# Antibody edits at the surface of a TrmB family regulator

The starting design is an antibody Fv of 223 residues, set against a TrmB family transcriptional regulator from Salinigranum. The target sequence may represent just one domain of the protein. All structures and binding outcomes here come from computational prediction, and none is measured.

Target sequence: MTQLAAPTTQSTTVDPLPSAIDSASAKLVYLYLDTVGPTTITELSAALDMRMLGLYSVLDTLASDGLVDSEGETYFLA

Starting design: VH: EVQLVESGGGLVQPGGSLRLSCAASGFTFSDYTMSWVRQAPGKGLEWVSVINKGGNTYYADSVKGRFTISRHNSKNTLYLQMNSLRAEDTAVYYCARGKSRMDVWGQGTTVTVSS VL: DIVMTQSPSFLSASVGDRVTITCRASQGIGFRLAWYQQKPGKAPKLLIYAAYLLASGVPSRFSGSGSGTEFTLTISSLQPEDFATYYCQQWRYNSPITFGQGTKLEIK

Here is the predicted structure of the unmutated complex.
């Protein structure tokens, strides 16, 4: 059972994560972008302590599900 | 070079039907989510429908069950089938590329629903 | 549905002024906000997406800020071509896309 952390920056409620997000890594990336906003791949890797290849794989999956978009190396919720 | 051109607007009676088309050029149409947005005379923008690149469709509550969005990727064309039209559907209808950032818009086609 | 409320609905300003327009969401939308400019008889033009990212070709005098429920569009030094109607738009997951009612910016 995964317990999601409450957003720390501005939200007064925690929205349910989209049901399509199955892995803990994907949930973490999604929640980070929801909380922090547009973030570069380098910043994501450093902040989440994730290897670049794994992070690209997670972001690719989220993008194919229509949940994440990007411009250059900056990622944001779609 | 990137261009969207709407067509198929016109005058129609309440309860009638109309099919809008949006011809896309200058980009790989099948790679993009596409939207319909409308604007009643003198009013603001209202989202109507979106179709994702995988074909999933979503609708505003005001048109759900009456309008059907579709796409034909090999023809680079987006469609909006509008049935059971009402006076409140009177608007300029725009097609737009995207949903979270609609970065290309057509010029619009006018639909007037009136007796 | 998430209601987007813009403030003010109408604004009169002079060339060179700093202008701010506010958009408030009825529920938290994170950073899922875009700003559009529309001139009479024309289609809308994207200015800002993801709350603060500047769209291609948009002058740097335009900027966006905010998150959650409160957002601003700022024009740092108003130019003659900036007189238009401005709309915010949200796309929160599993909710219908909605626009604000618009802010008309006119020359003083």
């Amino acid at each position: 059972m995964t317990q999601l952390a409450a957003p720390t920056t501005q939200s007064t409620t925690v929205d349910p994560l989209p049901s399509a997000i199955d892995s803990a890594s994907a949930k973490l990336v999604y929640l980070y972008l929801d909380t922090v906003g547009p973030t570069t791949i380098t910043e994501l890797s450093a902040a989440l302590d994730m290897r670049m290849l794994g992070l690209y794989s997670v972001l690719d999956t989220l993008a194919s599900d229509g949940l994440v978009d990007s411009e250059g190396e900056t990622y944001f919720l779609a | 070079e990137v261009q969207l051109v709407e067509s198929g607007g016109g005058l129609v009676q309440p309860g009638g039907s109309l099919r809008l088309s949006c011809a896309a050029s200058g980009f790989t149409f099948s790679d993009y989510t596409m939207s319909w947005v409308r604007q009643a005379p003198g009013k603001g923008l209202e989202w109507v429908s979106v179709i994702n690149k995988g074909g999933n469709t979503y609708y505003a509550d005001s048109v759900k069950g009456r309008f059907t969005i579709s796409r034909h990727n090999s023809k680079n064309t987006l469609y909006l089938q509008m049935n059971s039209l009402r006076a409140e559907d009177t608007a300029v209808y725009y097609c737009a590329r995207g949903k979270s950032r609609m970065d290309v818009w057509g010029q619009g086609t006018t639909v007037t629903v009136s007796s | 549905d998430i209601v987007m409320t813009q403030s003010p609905s109408f604004l009169s300003a002079s060339v060179g002024d700093r202008v701010t327009i506010t958009c408030r969401a009825s529920q938290g939308i994170g950073f899922r906000l875009a700003w559009y400019q529309q001139k009479p008889g024309k289609a809308p033009k994207l200015l800002i997406y993801a709350a603060y990212l500047l769209a291609s070709g948009v002058p740097s005098r335009f900027s966006g800020s905010g998150s959650g429920t409160e957002f601003t569009l700022t024009i740092s030094s108003l130019q003659p071509e900036d007189f238009a109607t401005y709309y915010c738009q949200q796309w929160r997951y599993n909710s219908p896309i909605t626009f604000g009612q618009g802010t008309k910016l006119e020359i003083k």

HC and LC mark the antibody's heavy and light chains, and numbering is sequential along each chain.

The light chain makes most of the contacts. LC Phe31 rests on target Val36, Gly37 and Pro38, while LC Tyr49, Ala50, Tyr52 and Leu53 cover a patch centred on target Pro38 and Phe76. HC Ser100 and LC Trp91 meet Ala78, the last residue of the target sequence, and LC Tyr93 lies against target Pro18 and Leu67. Three arginines form salt bridges: HC Arg101 with target Asp69 and Glu71, LC Arg32 with target Asp34, and LC Arg92 with target Asp15.

Each variant is built on and compared with the incumbent, the best design up to that point.

## LC glycine 30 to alanine and LC arginine 92 to tyrosine

This variant scores below the incumbent. In CDR-L1, LC Ala30 only grazes target Asp34, as the glycine does. In CDR-L3, LC Tyr92 packs against target Asp15 and hydrogen bonds to it, but the salt bridge is gone, and neighbouring LC Tyr93 loses target Leu67. A neutral hydroxyl may be a poorer partner for the aspartate than a positive charge, although the alanine could share the blame. Neither edit is kept.

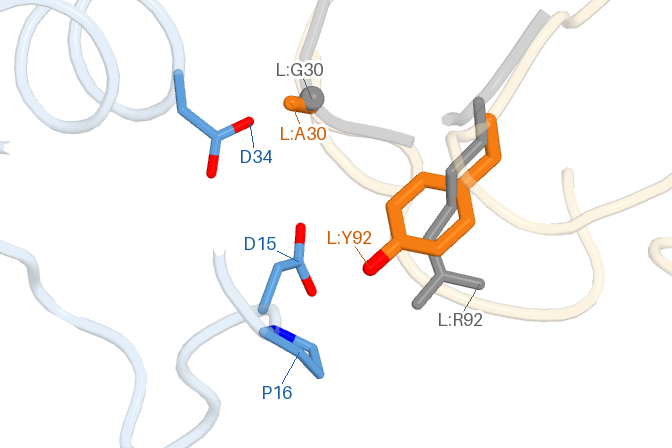
LC arginine 92 to tyrosine and glycine 30 to alanine near target Asp15, Pro16 and Asp34, with old side chains in gray, new ones in orange and target residues in blue. Each close-up shows one of several predicted models, with close polar atoms joined by dashes; the text follows the consensus of the predictions, so the two can differ.

## LC leucine 53 to phenylalanine and LC arginine 92 to phenylalanine

The pair is predicted to be strongly deleterious. The variant has no reliable placement on the target, so its contacts cannot be read. In the incumbent, LC Leu53 of CDR-L2 fits against target Pro38 and Phe76, where a rigid ring might be too large. LC Phe92 also gives up the charge that pairs with target Asp15. Either could matter, and both are dropped.

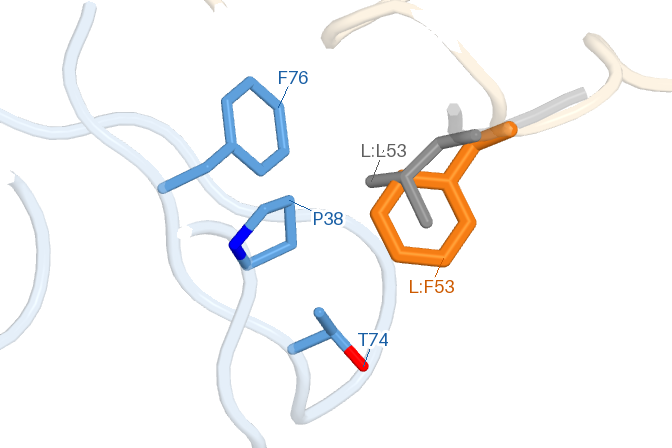
LC leucine 53 to phenylalanine, with target Pro38, Thr74 and Phe76.

## LC arginine 32 to leucine and LC tyrosine 49 to isoleucine

Together these edits are expected to hurt badly, and the predicted binding mode becomes uncertain. LC Arg32, in CDR-L1, pairs with target Asp34, hydrogen bonds to target Tyr30 and lies along target Leu77. Leucine could offer only the packing. The framework residue LC Tyr49 covers target Glu71 and Phe76, which the shorter isoleucine may struggle to span. The incumbent stays.

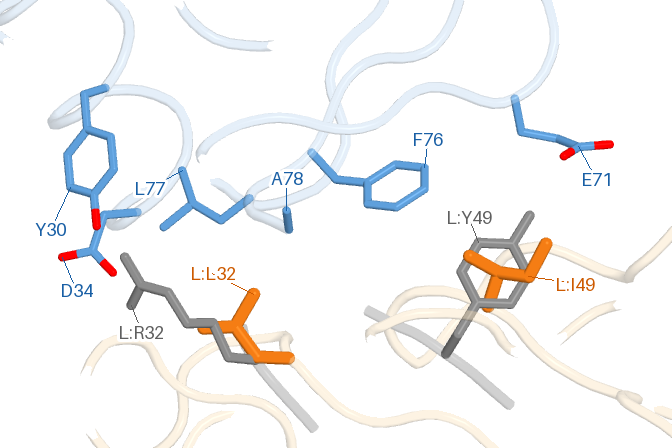
LC arginine 32 to leucine and tyrosine 49 to isoleucine, with target Tyr30, Asp34, Glu71, Phe76, Leu77 and Ala78.

## HC serine 100 to histidine and LC arginine 32 to tryptophan

The variant scores far below the incumbent and has no dependable docked structure. HC Ser100 in CDR-H3 touches target Ala78, and LC Arg32 touches the adjacent target Leu77. Two new rings could crowd this end of the target chain, but that is conjecture. Both edits are discarded.

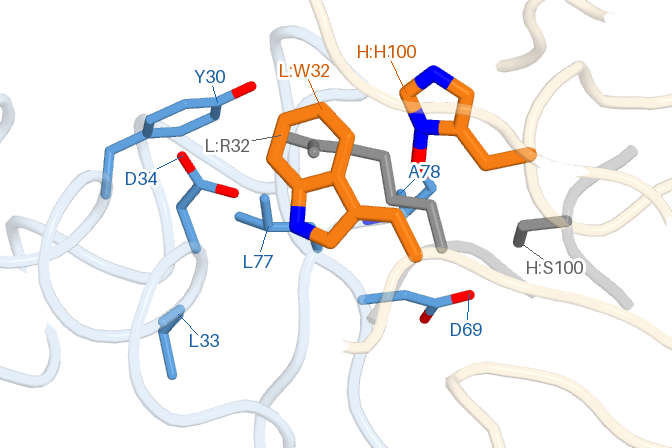
LC arginine 32 to tryptophan and HC serine 100 to histidine, with target Tyr30, Asp34, Asp69, Leu77 and Ala78.

## LC arginine 32 to methionine and LC alanine 50 to leucine

This combination is predicted to be highly deleterious, and it leaves the antibody's position unresolved. Methionine retains much of the flexibility of LC Arg32 but none of its polar end. LC Leu50 adds bulk in CDR-L2, where alanine already reaches target Pro38 and Phe76. Lost polarity and crowding are both plausible causes, and neither edit goes forward.

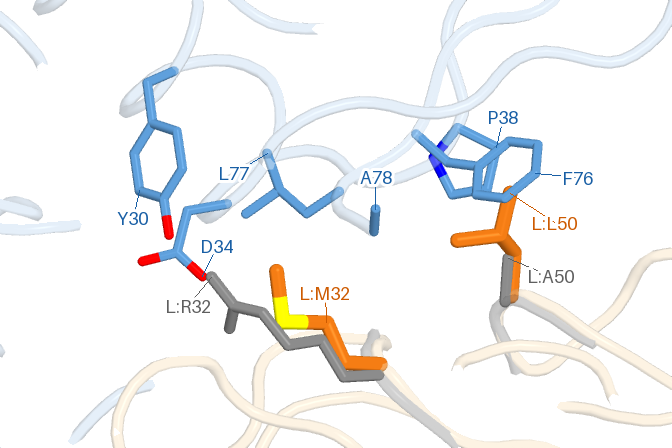
LC arginine 32 to methionine and alanine 50 to leucine, laid onto the incumbent's pose, with target Tyr30, Asp34, Pro38, Phe76, Leu77 and Ala78.

## HC arginine 101 to leucine and LC arginine 32 to valine

Replacing both arginines is expected to hurt severely. No trustworthy complex emerges. In the incumbent, HC Arg101 of CDR-H3 bridges target Asp69 and Glu71, hydrogen bonds to the backbone of target Ser70 and packs on target Phe76. Leucine cannot supply the polar interactions that this acidic strand invites.

The incumbent stands. Leucine, tryptophan, methionine and valine at LC 32 all appear in poor variants, but each comes with a second edit, so that position's share is unknown.

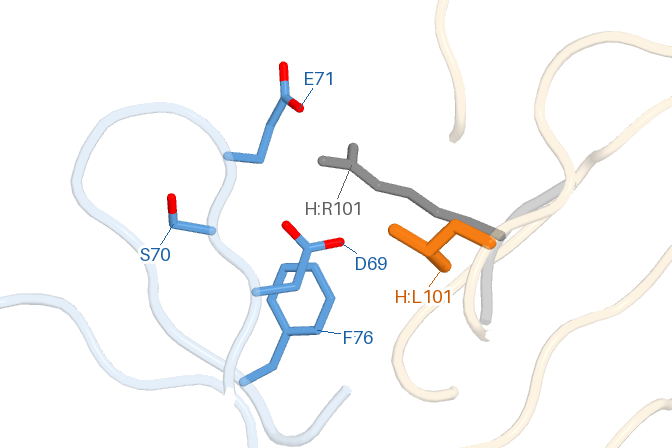
HC arginine 101 to leucine, laid onto the incumbent's pose, with target Asp69, Ser70, Glu71 and Phe76.

## LC alanine 50 to valine and LC leucine 53 to tyrosine

The result scores below the incumbent. LC Val50 still touches target Pro38 and Phe76, but LC Tyr53 keeps only Pro38. The antibody shifts: LC Tyr52 loses both its packing and its backbone hydrogen bond at target Pro38, while HC Lys99 comes against target Ala78. The movement suggests that CDR-L2 has too little room for both larger side chains. They are not retained.

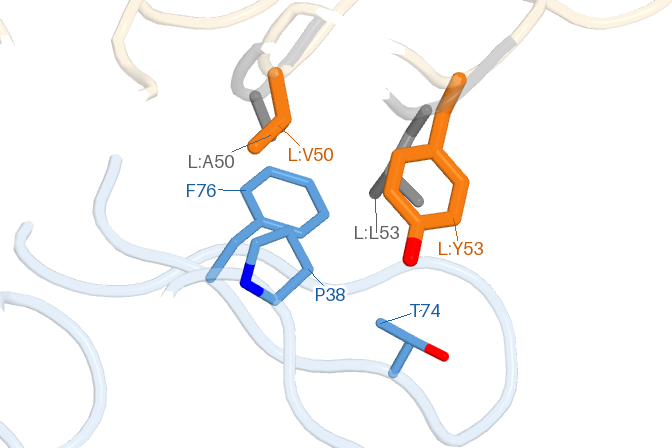
LC leucine 53 to tyrosine and alanine 50 to valine, with target Pro38, Thr74 and Phe76.

## LC arginine 32 to glutamine

This single edit is predicted to be beneficial. LC Gln32 keeps the packing on target Leu77, gives up the bonds to target Tyr30 and Asp34, and forms a hydrogen bond to the backbone of target Ala78. LC Arg92 takes over the salt bridge to target Asp34.

LC 32 therefore does not need a charge. The likely advantage is that a shorter polar side chain can bond to the target's backbone while another arginine serves the aspartate. Leucine, methionine and valine have no such amide, and tryptophan is much bulkier. This variant becomes the incumbent.

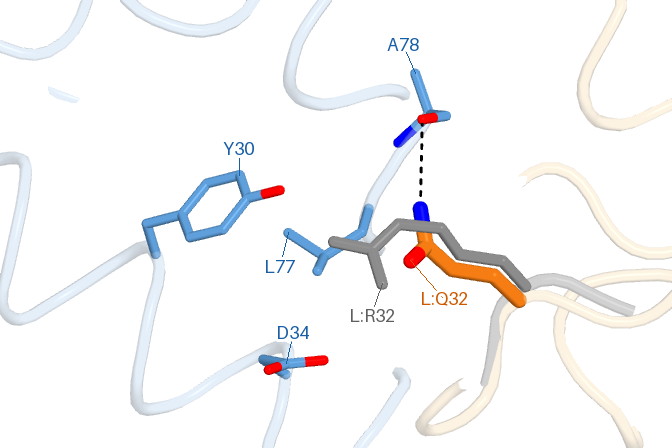
LC arginine 32 to glutamine, with target Tyr30, Asp34, Leu77 and Ala78.

## HC threonine 33 to tyrosine and HC tyrosine 58 to lysine

The two edits together are expected to help. In CDR-H1, HC Thr33 has no consistent contact, whereas tyrosine just reaches target Asp65 and Gly66, where a helix gives way to a loop. HC 58, in CDR-H2, makes no lasting contact as either tyrosine or lysine. So light a touch does little to explain the gain, and neither edit can be credited alone. Both enter the incumbent.

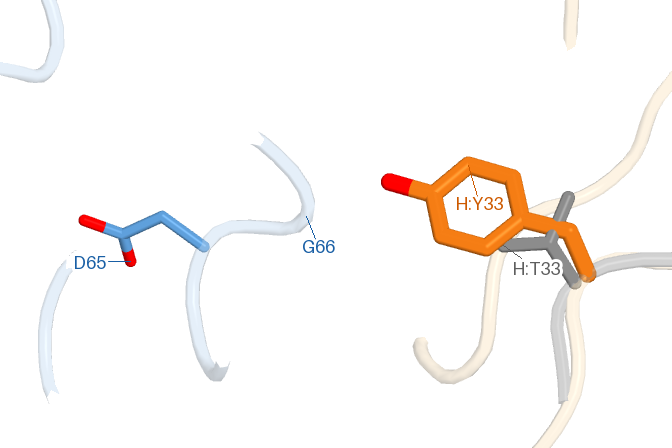
HC threonine 33 to tyrosine, with target Asp65 and Gly66.

## LC glycine 28 to tryptophan

The edit is predicted to be neutral. In CDR-L1, LC Gly28 skims target Asp15, and tryptophan extends that faint contact to target Gln10 and Asp34. These polar neighbours seem to offer the ring little to settle against. The incumbent keeps its glycine.

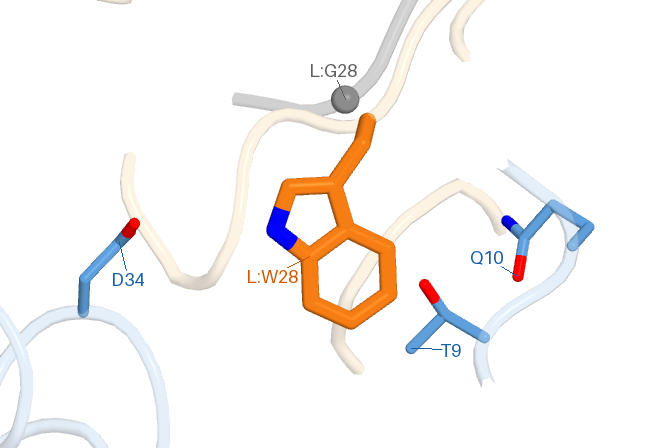
LC glycine 28 to tryptophan, with target Thr9, Gln10 and Asp34.

## LC tyrosine 52 to leucine and LC tryptophan 91 to phenylalanine

This variant scores above the incumbent. LC Leu52 in CDR-L2 still packs on target Pro38, without the tyrosine's backbone hydrogen bond. LC Phe91 in CDR-L3 packs on target Ala78, as the tryptophan does. LC Tyr93 trades the incumbent's hydrogen bond to the backbone of target Pro16 for renewed packing on target Leu67, and LC Ala50 leaves target Pro38.

Smaller nonpolar side chains may seat the loops more comfortably, but the contacts show no clear cause and do not separate the edits. Both are carried forward.

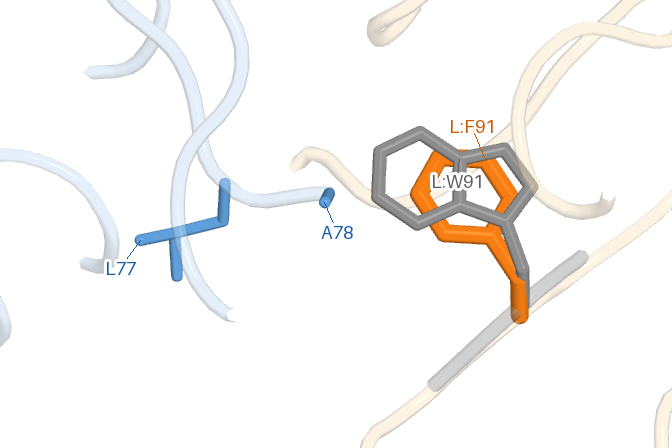
LC tryptophan 91 to phenylalanine, with target Leu77 and Ala78.

## LC tyrosine 49 to glycine and LC leucine 53 to valine

These edits are predicted to be deleterious. With no side chain, LC Gly49 loses the packing on target Glu71 and Phe76. LC Val53 holds target Pro38 and Phe76 and adds target Glu71, while HC Arg101 regains its contact with target Phe76. These adjustments apparently fail to replace the tyrosine's broad surface, though valine may carry its own cost. The incumbent is unchanged.

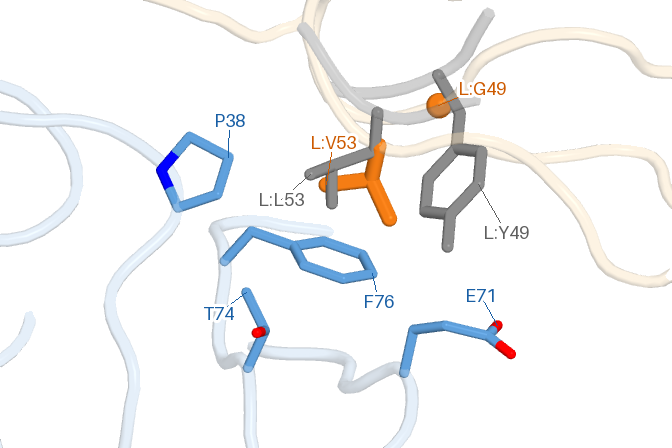
LC leucine 53 to valine and tyrosine 49 to glycine, with target Pro38, Glu71, Thr74 and Phe76.

## HC tyrosine 33 to glutamate and HC arginine 101 to proline

The pair scores far below the incumbent. Neither new residue holds a contact with the target. HC Pro101 forfeits the salt bridges to target Asp69 and Glu71 and the backbone bond to target Ser70, and it may also reshape CDR-H3. HC Glu33 loses the light touch on target Asp65 and Gly66, and its charge could be repelled by that aspartate. The arginine looks like the greater loss, but it is not tested alone. Both edits are rejected.

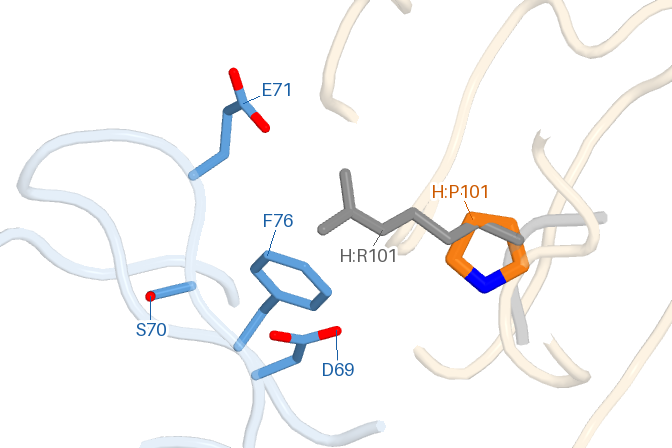
HC arginine 101 to proline, with target Asp69, Ser70, Glu71 and Phe76.

## HC tyrosine 33 to phenylalanine

The variant scores about level with the incumbent. HC Phe33 packs on target Gly66, where tyrosine only brushes target Asp65 and Gly66. The hydroxyl thus appears dispensable, and the firmer contact brings no evident benefit. Tyrosine remains.

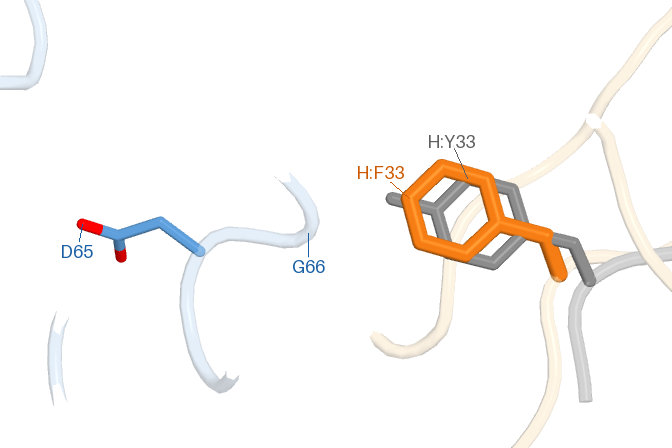
HC tyrosine 33 to phenylalanine, with target Asp65 and Gly66.

## LC arginine 92 to phenylalanine

On its own, this edit is expected to hurt. LC Arg92 bridges target Asp15 and Asp34, and phenylalanine finds no stable contact in their place. LC Gln32 also loses its hydrogen bond to the backbone of target Ala78, where HC Lys99 now forms one. Both earlier variants with a ring at LC 92 also fall short, which supports the inference that this acidic site favors a positive charge. Arginine is kept.

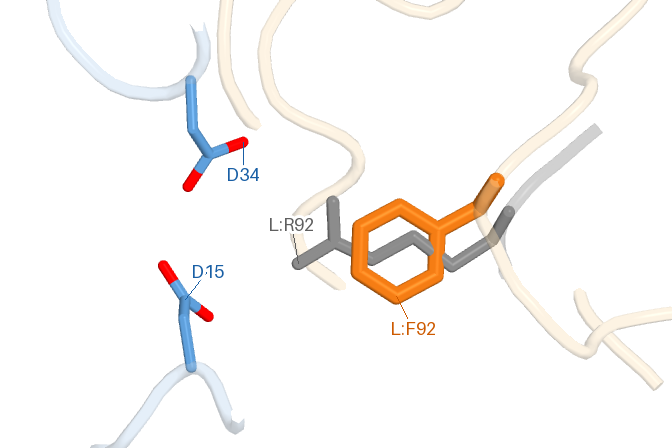
LC arginine 92 to phenylalanine, with target Asp15 and Asp34.

## The resulting design

The best design carries five edits: HC threonine 33 to tyrosine, HC tyrosine 58 to lysine, LC arginine 32 to glutamine, LC tyrosine 52 to leucine and LC tryptophan 91 to phenylalanine. It scores far above the starting design, and its interface is predicted with confidence.

Final design: VH: EVQLVESGGGLVQPGGSLRLSCAASGFTFSDYYMSWVRQAPGKGLEWVSVINKGGNTKYADSVKGRFTISRHNSKNTLYLQMNSLRAEDTAVYYCARGKSRMDVWGQGTTVTVSS VL: DIVMTQSPSFLSASVGDRVTITCRASQGIGFQLAWYQQKPGKAPKLLIYAALLLASGVPSRFSGSGSGTEFTLTISSLQPEDFATYYCQQFRYNSPITFGQGTKLEIK

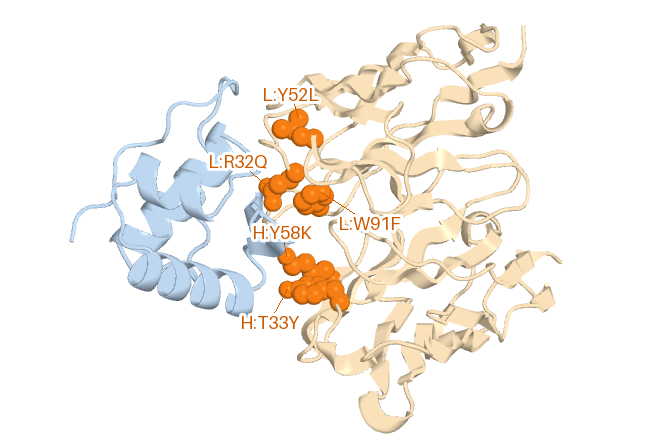
The whole final complex, with the target in pale blue, the antibody in pale orange and side chains that differ from the start as orange spheres.

## What the target wants from a binder

The predictions favor an arginine at each of two acidic sites: LC 92 for target Asp15 and Asp34, and HC 101 for target Asp69 and Glu71. Only LC 92 is tested in isolation. At LC 32 they favor glutamine, which packs on target Leu77 and bonds to the backbone of target Ala78.

Around target Pro38 and Phe76, they favor close nonpolar packing: rings at LC Phe31 and Tyr49, a small LC Ala50, and leucines at LC 52 and 53. HC Ser100 and LC Phe91 cover target Ala78, and LC Tyr93 covers target Pro18 and Leu67. These preferences rest on paired edits or, for LC Phe31 and Tyr93, on contacts alone. At the rim, either tyrosine or phenylalanine serves at HC 33, and tryptophan at LC 28 adds no predicted benefit.

The predictions argue against removing the charge at LC 92. Less directly, they argue against replacing HC Arg101, putting hydrophobic residues at LC 32, enlarging LC 50 and 53, or shrinking LC Tyr49.